# Designing an antibody Fv against a DUF4406 protein

The target is a DUF4406 domain-containing protein from Eubacteriales.

Target sequence (its residues carry no prefix): MKLVYICSRYRADATHTVEEAVDSALYACSVAISKGYAPIAPHLYLPRCLDDNEPAERAAGTAAGLAFLAVCDEVWQWGKTITEGMAAELARAKELGIPIKVYNTLGIPYEQWNSVKLANDPAYIAECRKAGREL

Starting Fv (heavy chain H: and light chain L:, each numbered sequentially): VH: EVQLVQSGAEVKEPGSSVKVSCKASGGTFSRLAISWVRQAPGQGLEWMGVIILIRGTTNYAQKFQGRVTITADESTTTVYMELSSLRSDDTALYYCARNRILYDDDIIFLFRMSPWGQGTLVTVSS VL: AIRMTQSPSSLSASVGDRVTITCRASQSLIPIVNWYQQKPGKAPKVLIYGTNLRKSGVPSRFSGSGSGTDFTLTISRLQPEDFATYYCQQVYGNTASFGGGTKVEIK

Co-folded model of the target and the binder:
Amino acid sequence: MKLVYICSRYRADATHTVEEAVDSALYACSVAISKGYAPIAPHLYLPRCLDDNEPAERAAGTAAGLAFLAVCDEVWQWGKTITEGMAAELARAKELGIPIKVYNTLGIPYEQWNSVKLANDPAYIAECRKAGREL
Amino acid sequence: EVQLVQSGAEVKEPGSSVKVSCKASGGTFSRLAISWVRQAPGQGLEWMGVIILIRGTTNYAQKFQGRVTITADESTTTVYMELSSLRSDDTALYYCARNRILYDDDIIFLFRMSPWGQGTLVTVSS
Amino acid sequence: AIRMTQSPSSLSASVGDRVTITCRASQSLIPIVNWYQQKPGKAPKVLIYGTNLRKSGVPSRFSGSGSGTDFTLTISRLQPEDFATYYCQQVYGNTASFGGGTKVEIK
């Protein structure tokens, strides 16, 4: 059974909550299992035993996550927007030569999804304008 | 955990309007997405529209465009659905439901609906 | 707009039977179909989300599958408590659409 590292956002900001990030990561894990992978998502459990606001504990959590990543067969980038934490993980995967696959948060390969978005979706186009994102 | 409680049953005359309330508790109200779904007697589920509170935006099913308005009051953590120009085939059980959401490139996508309110029966006299 | 065609509209089956309910989307855009169960006098509840992912607490006899425009809900060994109406739902961006429903009667 192949191991996959789930690389997705965690921290809240003005437009995102931890609850939404956890929901997304749990969904990614469920998709991985349905495809025959063993998913690893340390940001689902490490924040429960480490204080992300303490610099030493944040560093320990980051180091533990990267150690898990190093033994995975693949990394799944879950969402196109790369946060600071995700950037570190993706950089490490590239350094180690571990394949990175990019999915949207719906679990669709991003190249396939991006092609569909650009071609035809008035609802997506309207939502992009409301979020201030250009097409 | 989010809970949704709806206003009581209403009897309305044709041509009037109805405004159904859906009070949310639990969670962070300003970040919820709430859909409205109706079910006529003996019929299936019919999605009417959604309010996405984090964006302050609404979207309505084409069938209801122009007759439905979904609004929110953050001070009471309540979402409202108003349906105007009522006719007898608007007699239905009206549900609110929390749409779970997923983010992609800061664009919100609706996902599954859970939880649901208990439903509000609206009867339009013939 | 996305239209969902659900079949059959009703079925009658015996306890222990394998039951298959199908849903066809008008467009092949997103592999996201959710399945809901509704018992008389109750609000719907989600059984399957993301096409094939079982909600926590849902019995393993419920399974979902599909891709493109064609999706199925399967009940592998029908039980008396499975008497209900089942709905598929597709979502696309900020829009949702339900199938017409399938009433399952236990004989």
């Amino acid at each position: 059974m192949k191991l996959v590292y789930i690389c997705s956002r965690y921290r809240a900001d003005a437009t995102h909550t931890v609850e939404e990030a956890v929901d997304s990561a749990l969904y990614a894990c469920s998709v991985a299992i349905s495809k025959g992978y063993a998913p690893i998502a340390p940001h689902l459990y490490l924040p429960r035993c480490l204080d992300d606001n303490e610099p030493a504990e944040r560093a320990a959590g980051t180091a533990a996550g990267l150690a898990f990543l190093a033994v995975c067969d693949e990394v799944w980038q879950w969402g196109k927007t790369i946060t600071e934490g995700m950037a570190a993980e993706l950089a490490r995967a590239k350094e180690l030569g571990i394949p990175i696959k990019v999915y949207n948060t719906l679990g669709i390969p991003y190249e396939q999804w991006n092609s569909v978005k650009l071609a035809n979706d008035p609802a997506y186009i309207a939502e992009c304008r409301k979020a201030g994102r250009e097409l | 955990e989010v809970q949704l409680v709806q206003s009581g049953a209403e009897v309305k005359e044709p041509g009037s309007s109805v405004k159904v309330s859906c009070k949310a508790s639990g969670g962070t109200f300003s970040r919820l997405a709430i859909s409205w779904v109706r079910q006529a007697p003996g019929q299936g589920l019919e999605w009417m529209g959604v309010i996405i509170l984090i964006r302050g935006t609404t979207n309505y099913a084409q069938k209801f465009q122009g007759r439905v308005t979904i609004t929110a009051d953050e001070s009471t953590t309540t979402v409202y659905m108003e349906l105007s120009s009522l006719r007898s085939d608007d007699t239905a059980l009206y549900y609110c439901a929390r749409n779970r959401i997923l983010y992609d490139d800061d664009i919100i996508f609706l996902f599954r609906m859970s939880p649901w309110g208990q439903g509000t029966l609206v009867t339009v006299s013939s | 707009a996305i239209r969902m065609t659900q079949s059959p509209s009703s079925l009658s089956a015996s306890v222990g039977d394998r039951v298959t309910i199908t849903c066809r989307a008008s467009q092949s855009l997103i592999p996201i179909v959710n399945w809901y169960q509704q018992k008389p006098g109750k609000a719907p509840k989600v059984l399957i989300y993301g096409t094939n992912l079982r909600k926590s607490g849902v019995p393993s006899r419920f399974s979902g599958s599909g891709s493109g425009t064609d999706f199925t809900l399967t009940i592998s060994r029908l039980q008396p408590e499975d008497f209900a109406t089942y709905y598929c739902q597709q979502v696309y961006g900020n829009t949702a659409s339900f199938g017409g429903g399938t009433k399952v009667e236990i004989k």

All structures and binding outcomes here are computed predictions, not laboratory measurements.

## CDR-H3 and CDR-L1

In CDR-H3, H:Asp104 rests against Asn104, and H:Ile107 against Tyr124, Glu127 and Cys128. How does a round of H:Asp104Phe and H:Ile107Tyr fare?

It scores far below the starting design, which remains the reference. No reliable pose emerges. The two rings may crowd the loop, but neither is tested alone.

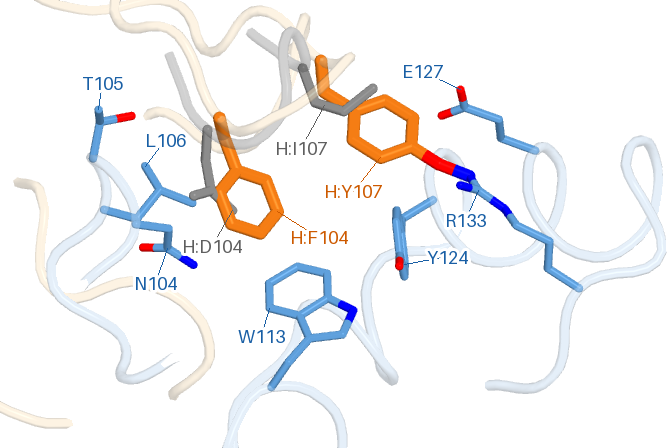
H:Asp104Phe and H:Ile107Tyr near Asn104, Tyr124 and Glu127, with old side chains gray, new ones orange and target residues blue. In every panel, a dashed line is a polar contact in that particular model; the discussion ignores those that don't recur across predictions.

L:Ile30, in CDR-L1, lies against Leu106 and Trp113. What does L:Ile30Tyr do?

This mutation scores above the reference and is carried forward. The tyrosine keeps Trp113, and the pose shifts so that H:Ile107 also reaches Trp113, H:Phe111 meets Leu106 and H:Asp104 meets Gly79. The ring probably suits this hydrophobic patch and helps reseat CDR-H3.

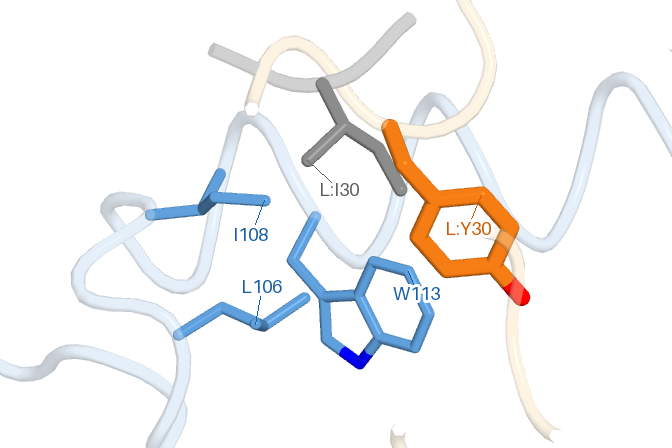
L:Ile30Tyr with Leu106, Ile108 and Trp113.

H:Arg55, in CDR-H2, hydrogen-bonds to the Thr15 backbone, while L:Leu29 touches Val116 and Asn120, and L:Pro31 touches Ile108. What follows from H:Arg55Lys, L:Leu29Ile and L:Pro31His?

The trio scores below the reference. Isoleucine keeps leucine's partners, but lysine loses the hydrogen bond, histidine only grazes Val116, and H:Ile107 leaves Trp113. Any of these losses could contribute.

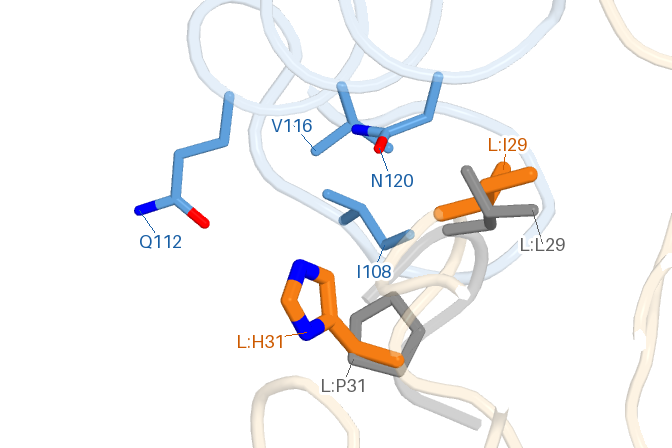
L:Leu29Ile and L:Pro31His with Ile108, Val116 and Asn120.

H:Arg100 forms a salt bridge with Asp23, H:Phe109 contacts Leu106 and Trp113, and L:Leu29 contacts Val116 and Asn120. Where does a round of H:Arg100Tyr, H:Phe109Met and L:Leu29Arg land?

It scores far below the reference. In a shifted pose, tyrosine merely brushes Glu19 and Asp23, methionine keeps only Leu106, and the new arginine finds no stable partner. H:Arg112 picks up Asp23, apparently too little to offset the losses.

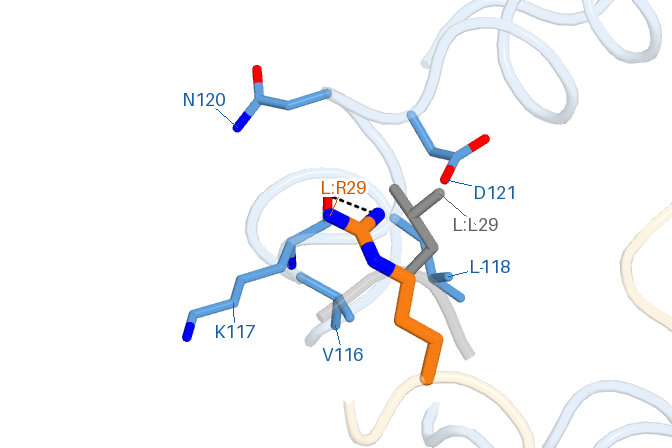
L:Leu29Arg near Val116, Lys117 and Asn120.

## The acidic helix and the light-chain loops

What happens when H:Arg100, the salt-bridge partner of Asp23, changes alone through H:Arg100His?

The design scores below the reference. Histidine still hydrogen-bonds to Asp23, but CDR-H3 loses contacts with Lys80, Leu106 and Trp113. A shorter, mostly neutral side chain is probably a poor substitute for arginine against this acidic helix.

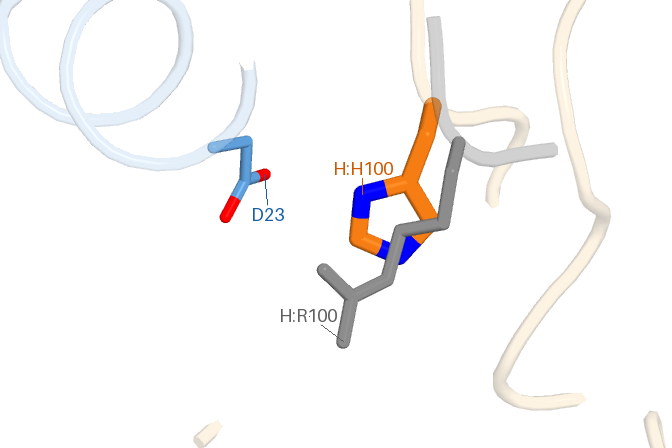
H:Arg100His with Asp23.

H:Arg98 pairs with Glu19, H:Ile101 rests on Glu20, and L:Ser28 skims Val116. What is the effect of H:Arg98Tyr, H:Ile101Leu and L:Ser28His?

Together they score below the reference. None of the new side chains holds a steady contact. The missing salt bridge is a plausible cause, though this round cannot separate the mutations.

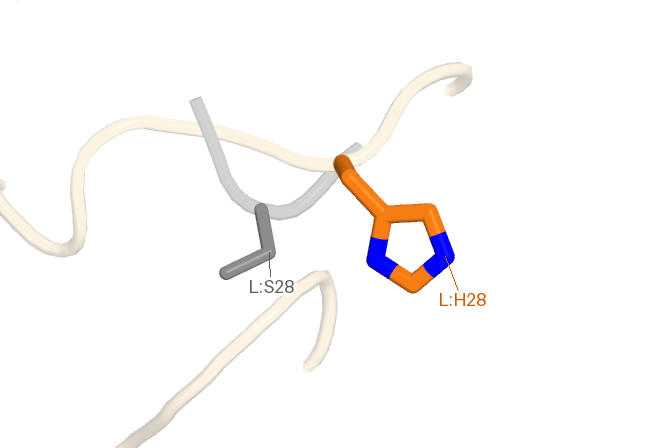
L:Ser28His, with no target residue near enough to draw.

L:Pro31 sits against Ile108. How does L:Pro31Asn do by itself?

It scores below the reference. Asparagine has no lasting contact, neighboring L:Ile32 slides from Ile108 to Leu106, and L:Tyr49 leaves Tyr27. Proline's rigid, nonpolar ring probably both fits Ile108 and holds the loop in shape.

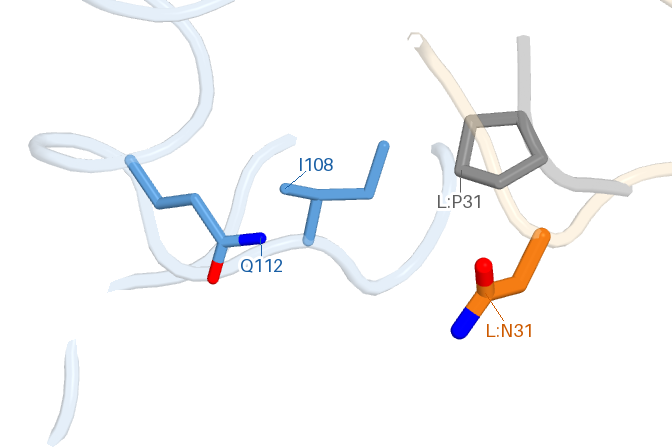
L:Pro31Asn with Ile108 and Gln112.

L:Gly93, in CDR-L3, has no stable contact with the target. What comes of L:Gly93Leu?

The variant scores below the reference. Leucine reaches Ala123, Tyr124 and Glu127, but the pose moves and the heavy chain gives up contacts with Thr15, Gly79 and Thr105. In this setting, the added packing seems not to repay the displacement.

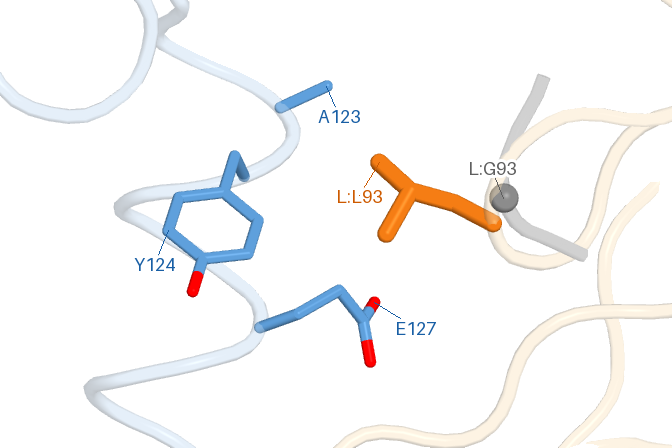
L:Gly93Leu with Ala123, Tyr124 and Glu127.

## Around Tyr27, Leu106 and Trp113

H:Phe111 lies against Tyr27 and Leu106, and L:Pro31 against Ile108. How does H:Phe111Leu combine with L:Pro31Asn?

The pair scores far below the reference, with no dependable pose. L:Pro31Asn alone costs less, which suggests that the phenylalanine matters, perhaps because leucine cannot cover the same surface.

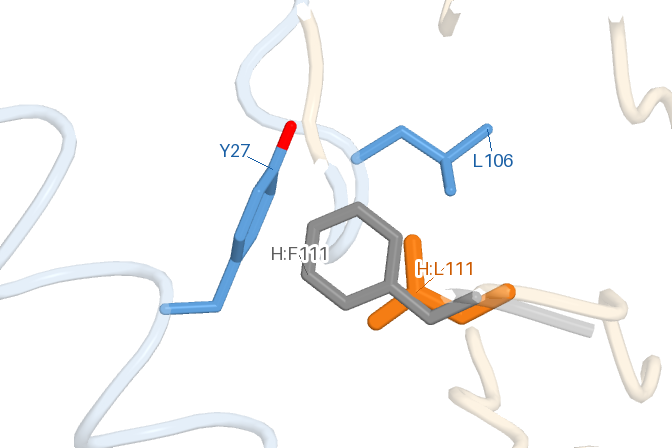
H:Phe111Leu with Tyr27 and Leu106.

H:Leu102 nestles among Ser24, Tyr27, Thr105 and Leu106. What does H:Leu102Ser bring?

This round scores below the reference. Serine hydrogen-bonds to the backbone and side chain of Thr105 but gives up leucine's packing. Filling this partly hydrophobic site appears to matter more than adding polar bonds.

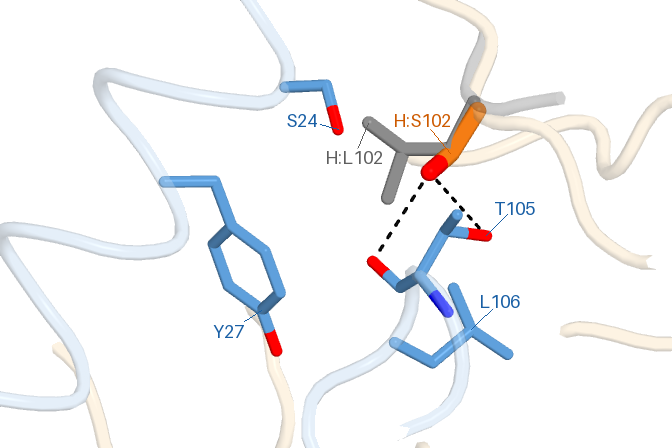
H:Leu102Ser with Ser24, Tyr27, Thr105 and Leu106.

L:Ile32 touches Ile108, while L:Tyr92 has no steady partner. How do L:Ile32Ala and L:Tyr92Phe perform?

They score below the reference. Phenylalanine gains Asn120, but alanine loses touch with the target and L:Val91 leaves Leu106. The lost hydrophobic packing may outweigh the gain.

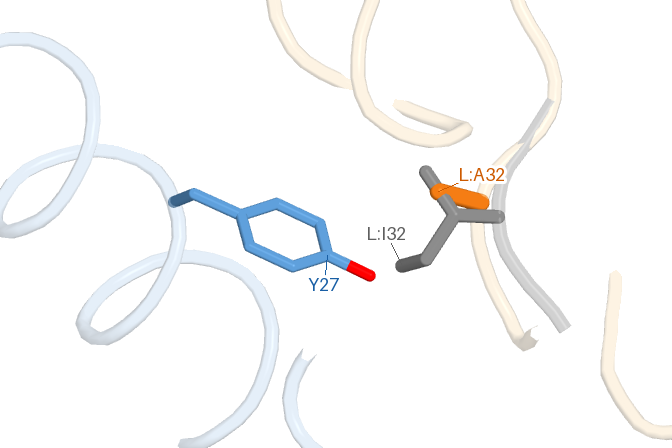
L:Ile32Ala near Tyr27, with the old binder laid onto the new pose.

H:Ile107 contacts Trp113, and L:Pro31 contacts Ile108. What results from H:Ile107Glu with L:Pro31Asn?

The combination scores below the reference. Glutamate hydrogen-bonds to Trp113 and forms a salt bridge with Lys117, while asparagine only grazes Tyr27, and H:Leu102 loses Tyr27 and Thr105. Since L:Pro31Asn is costly alone, the glutamate need not be at fault.

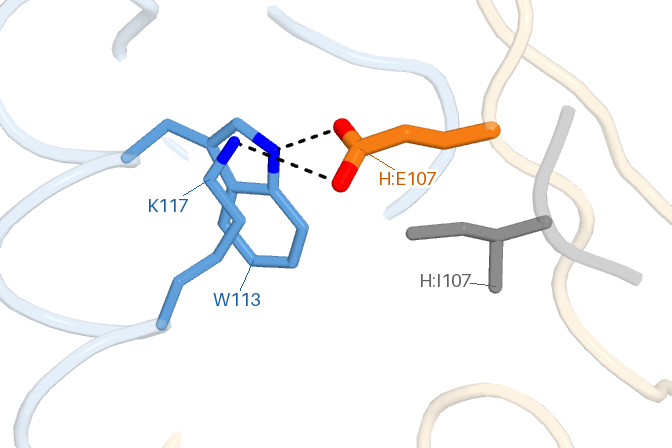
H:Ile107Glu with Trp113 and Lys117.

H:Arg55 bonds to the Thr15 backbone, H:Tyr103 touches His16 and bonds through its own backbone to Thr105, and L:Tyr30 rests on Trp113. What about H:Arg55Tyr, H:Tyr103Phe and L:Tyr30His?

This set scores below the reference. The Thr15 and His16 contacts survive, but the Thr105 bond disappears and histidine leaves Trp113, only brushing Ile108 and Val116. Either loss might explain the drop.

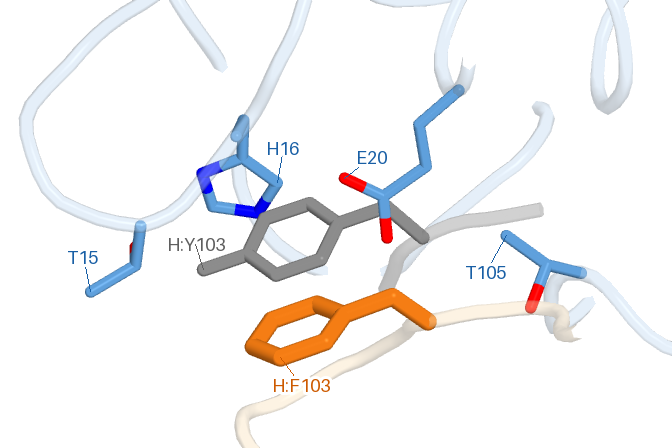
H:Tyr103Phe with Thr15, His16, Glu20 and Thr105.

H:Leu102 and H:Phe111 both press on Tyr27 and Leu106. How does the Fv respond to H:Leu102Tyr and H:Phe111Ile?

It scores far below the reference, and no trustworthy pose is found. Tyrosine may overfill one site while isoleucine underfills the other, but their effects cannot be separated.

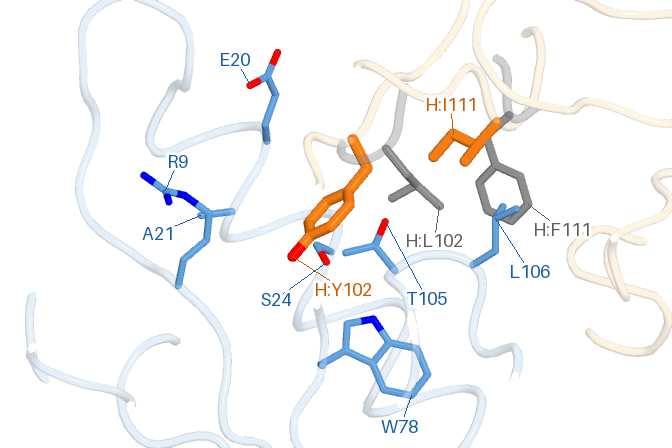
H:Leu102Tyr and H:Phe111Ile near Ser24, Thr105 and Leu106, with the variant laid onto the earlier design's pose.

## CDR-H3 and CDR-L3

H:Tyr103 contacts His16 and Thr105, while L:Tyr92 and L:Gly93 have no stable partners. What happens with H:Tyr103Arg, L:Tyr92Phe and L:Gly93Leu?

The design scores above the reference and replaces it. In a shifted pose, arginine bonds to the Thr15 backbone, lies against Glu20 and keeps the Thr105 bond, while H:Arg100 gains a salt bridge with Glu19. Phenylalanine meets Leu106 and Asn120, and leucine skims Trp113. Extra positive charge plausibly suits the acidic helix, but no mutation earns sole credit. Both light-chain mutations appeared in losing rounds, so context seems to matter.

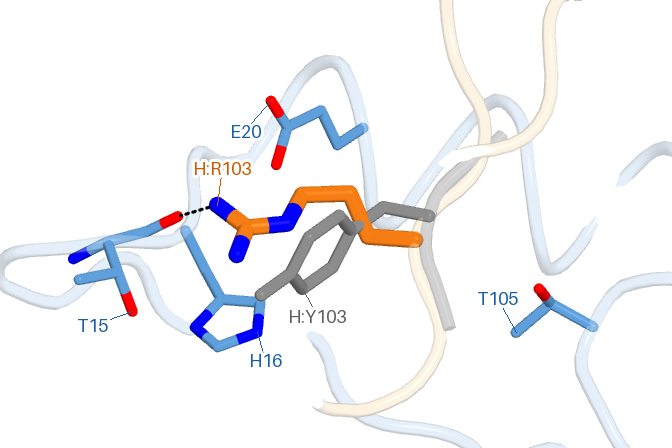
H:Tyr103Arg with Thr15, His16, Glu20 and Thr105.

H:Asp105 hydrogen-bonds to Thr81. What does H:Asp105Gly change?

It scores about level with the reference, so the aspartate stays. Glycine makes no steady contact, suggesting that this bond adds little to predicted binding.

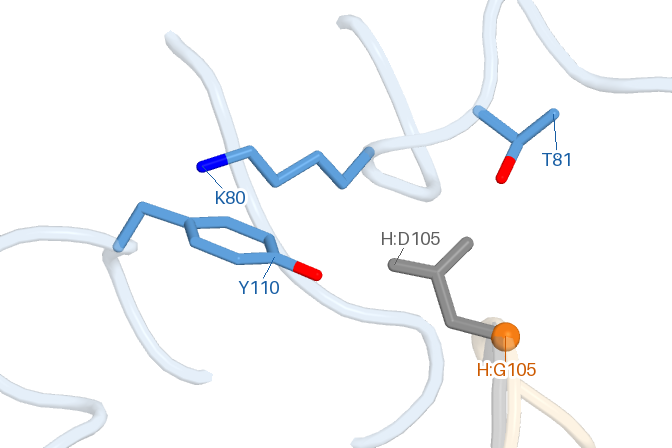
H:Asp105Gly with Lys80, Thr81 and Tyr110.

H:Ile107 rests on Trp113, and H:Phe109 on Leu106 and Trp113. How do H:Ile107Glu and H:Phe109Gly fare?

The pair scores above the reference, and both mutations are kept. Glutamate lies along Asn104, Leu106 and Trp113 and hydrogen-bonds to the backbone and side chain of Thr105, while glycine hardly touches Leu106. H:Arg103 gains a salt bridge with Glu20. Removing the ring may give glutamate room to settle, though neither mutation is tested alone.

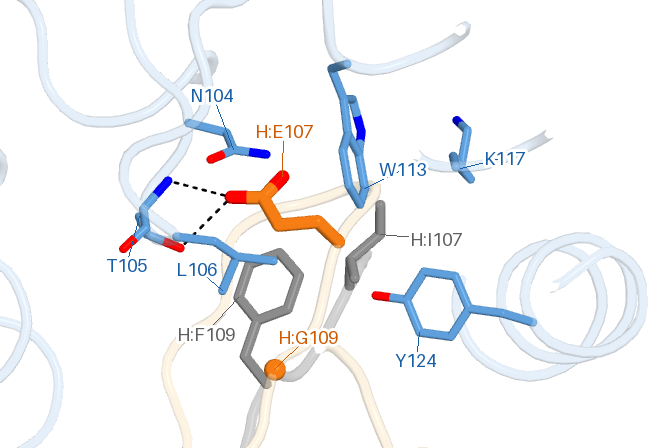
H:Ile107Glu and H:Phe109Gly with Asn104, Thr105, Leu106 and Trp113.

## What the target wants

The best design scores far above the start and has a confidently predicted interface. It carries H:Tyr103Arg, H:Ile107Glu, H:Phe109Gly, L:Ile30Tyr, L:Tyr92Phe and L:Gly93Leu.

Its sequence: VH: EVQLVQSGAEVKEPGSSVKVSCKASGGTFSRLAISWVRQAPGQGLEWMGVIILIRGTTNYAQKFQGRVTITADESTTTVYMELSSLRSDDTALYYCARNRILRDDDEIGLFRMSPWGQGTLVTVSS VL: AIRMTQSPSSLSASVGDRVTITCRASQSLYPIVNWYQQKPGKAPKVLIYGTNLRKSGVPSRFSGSGSGTDFTLTISRLQPEDFATYYCQQVFLNTASFGGGTKVEIK

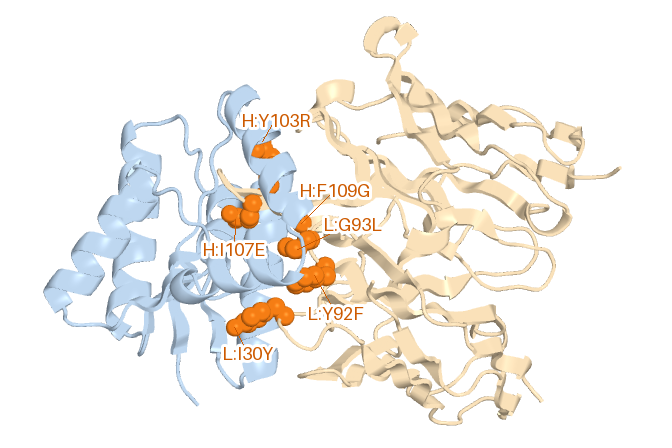
The final complex, with the target pale blue, the binder pale orange and side chains that differ from the start as orange spheres.

The predictions favor positive charge facing Glu19, Glu20 and Asp23, supplied by H:Arg98, H:Arg100, H:Arg103 and H:Arg112. Around Tyr27 and Leu106 they favor well-fitted hydrophobic side chains, namely H:Leu102 and H:Phe111, with L:Ile32 alongside. At Thr105 they favor hydrogen bonds from H:Glu107, in company with a small H:Gly109.

On the light chain, they favor an aromatic L:Tyr30, which ends up against Ile108, Pro109 and Val116 and bonded to Gln112, beside a rigid L:Pro31. Nonpolar L:Phe92 and L:Leu93 cover Trp113, Val116 and Asn120, though their support comes only in combination with H:Arg103.

The predictions argue against neutralizing H:Arg100, trading the packing of H:Leu102 for polar bonds, or making L:Pro31 polar. On evidence from combined mutations, they also disfavor shrinking H:Phe111 or placing aromatic rings at both H:104 and H:107.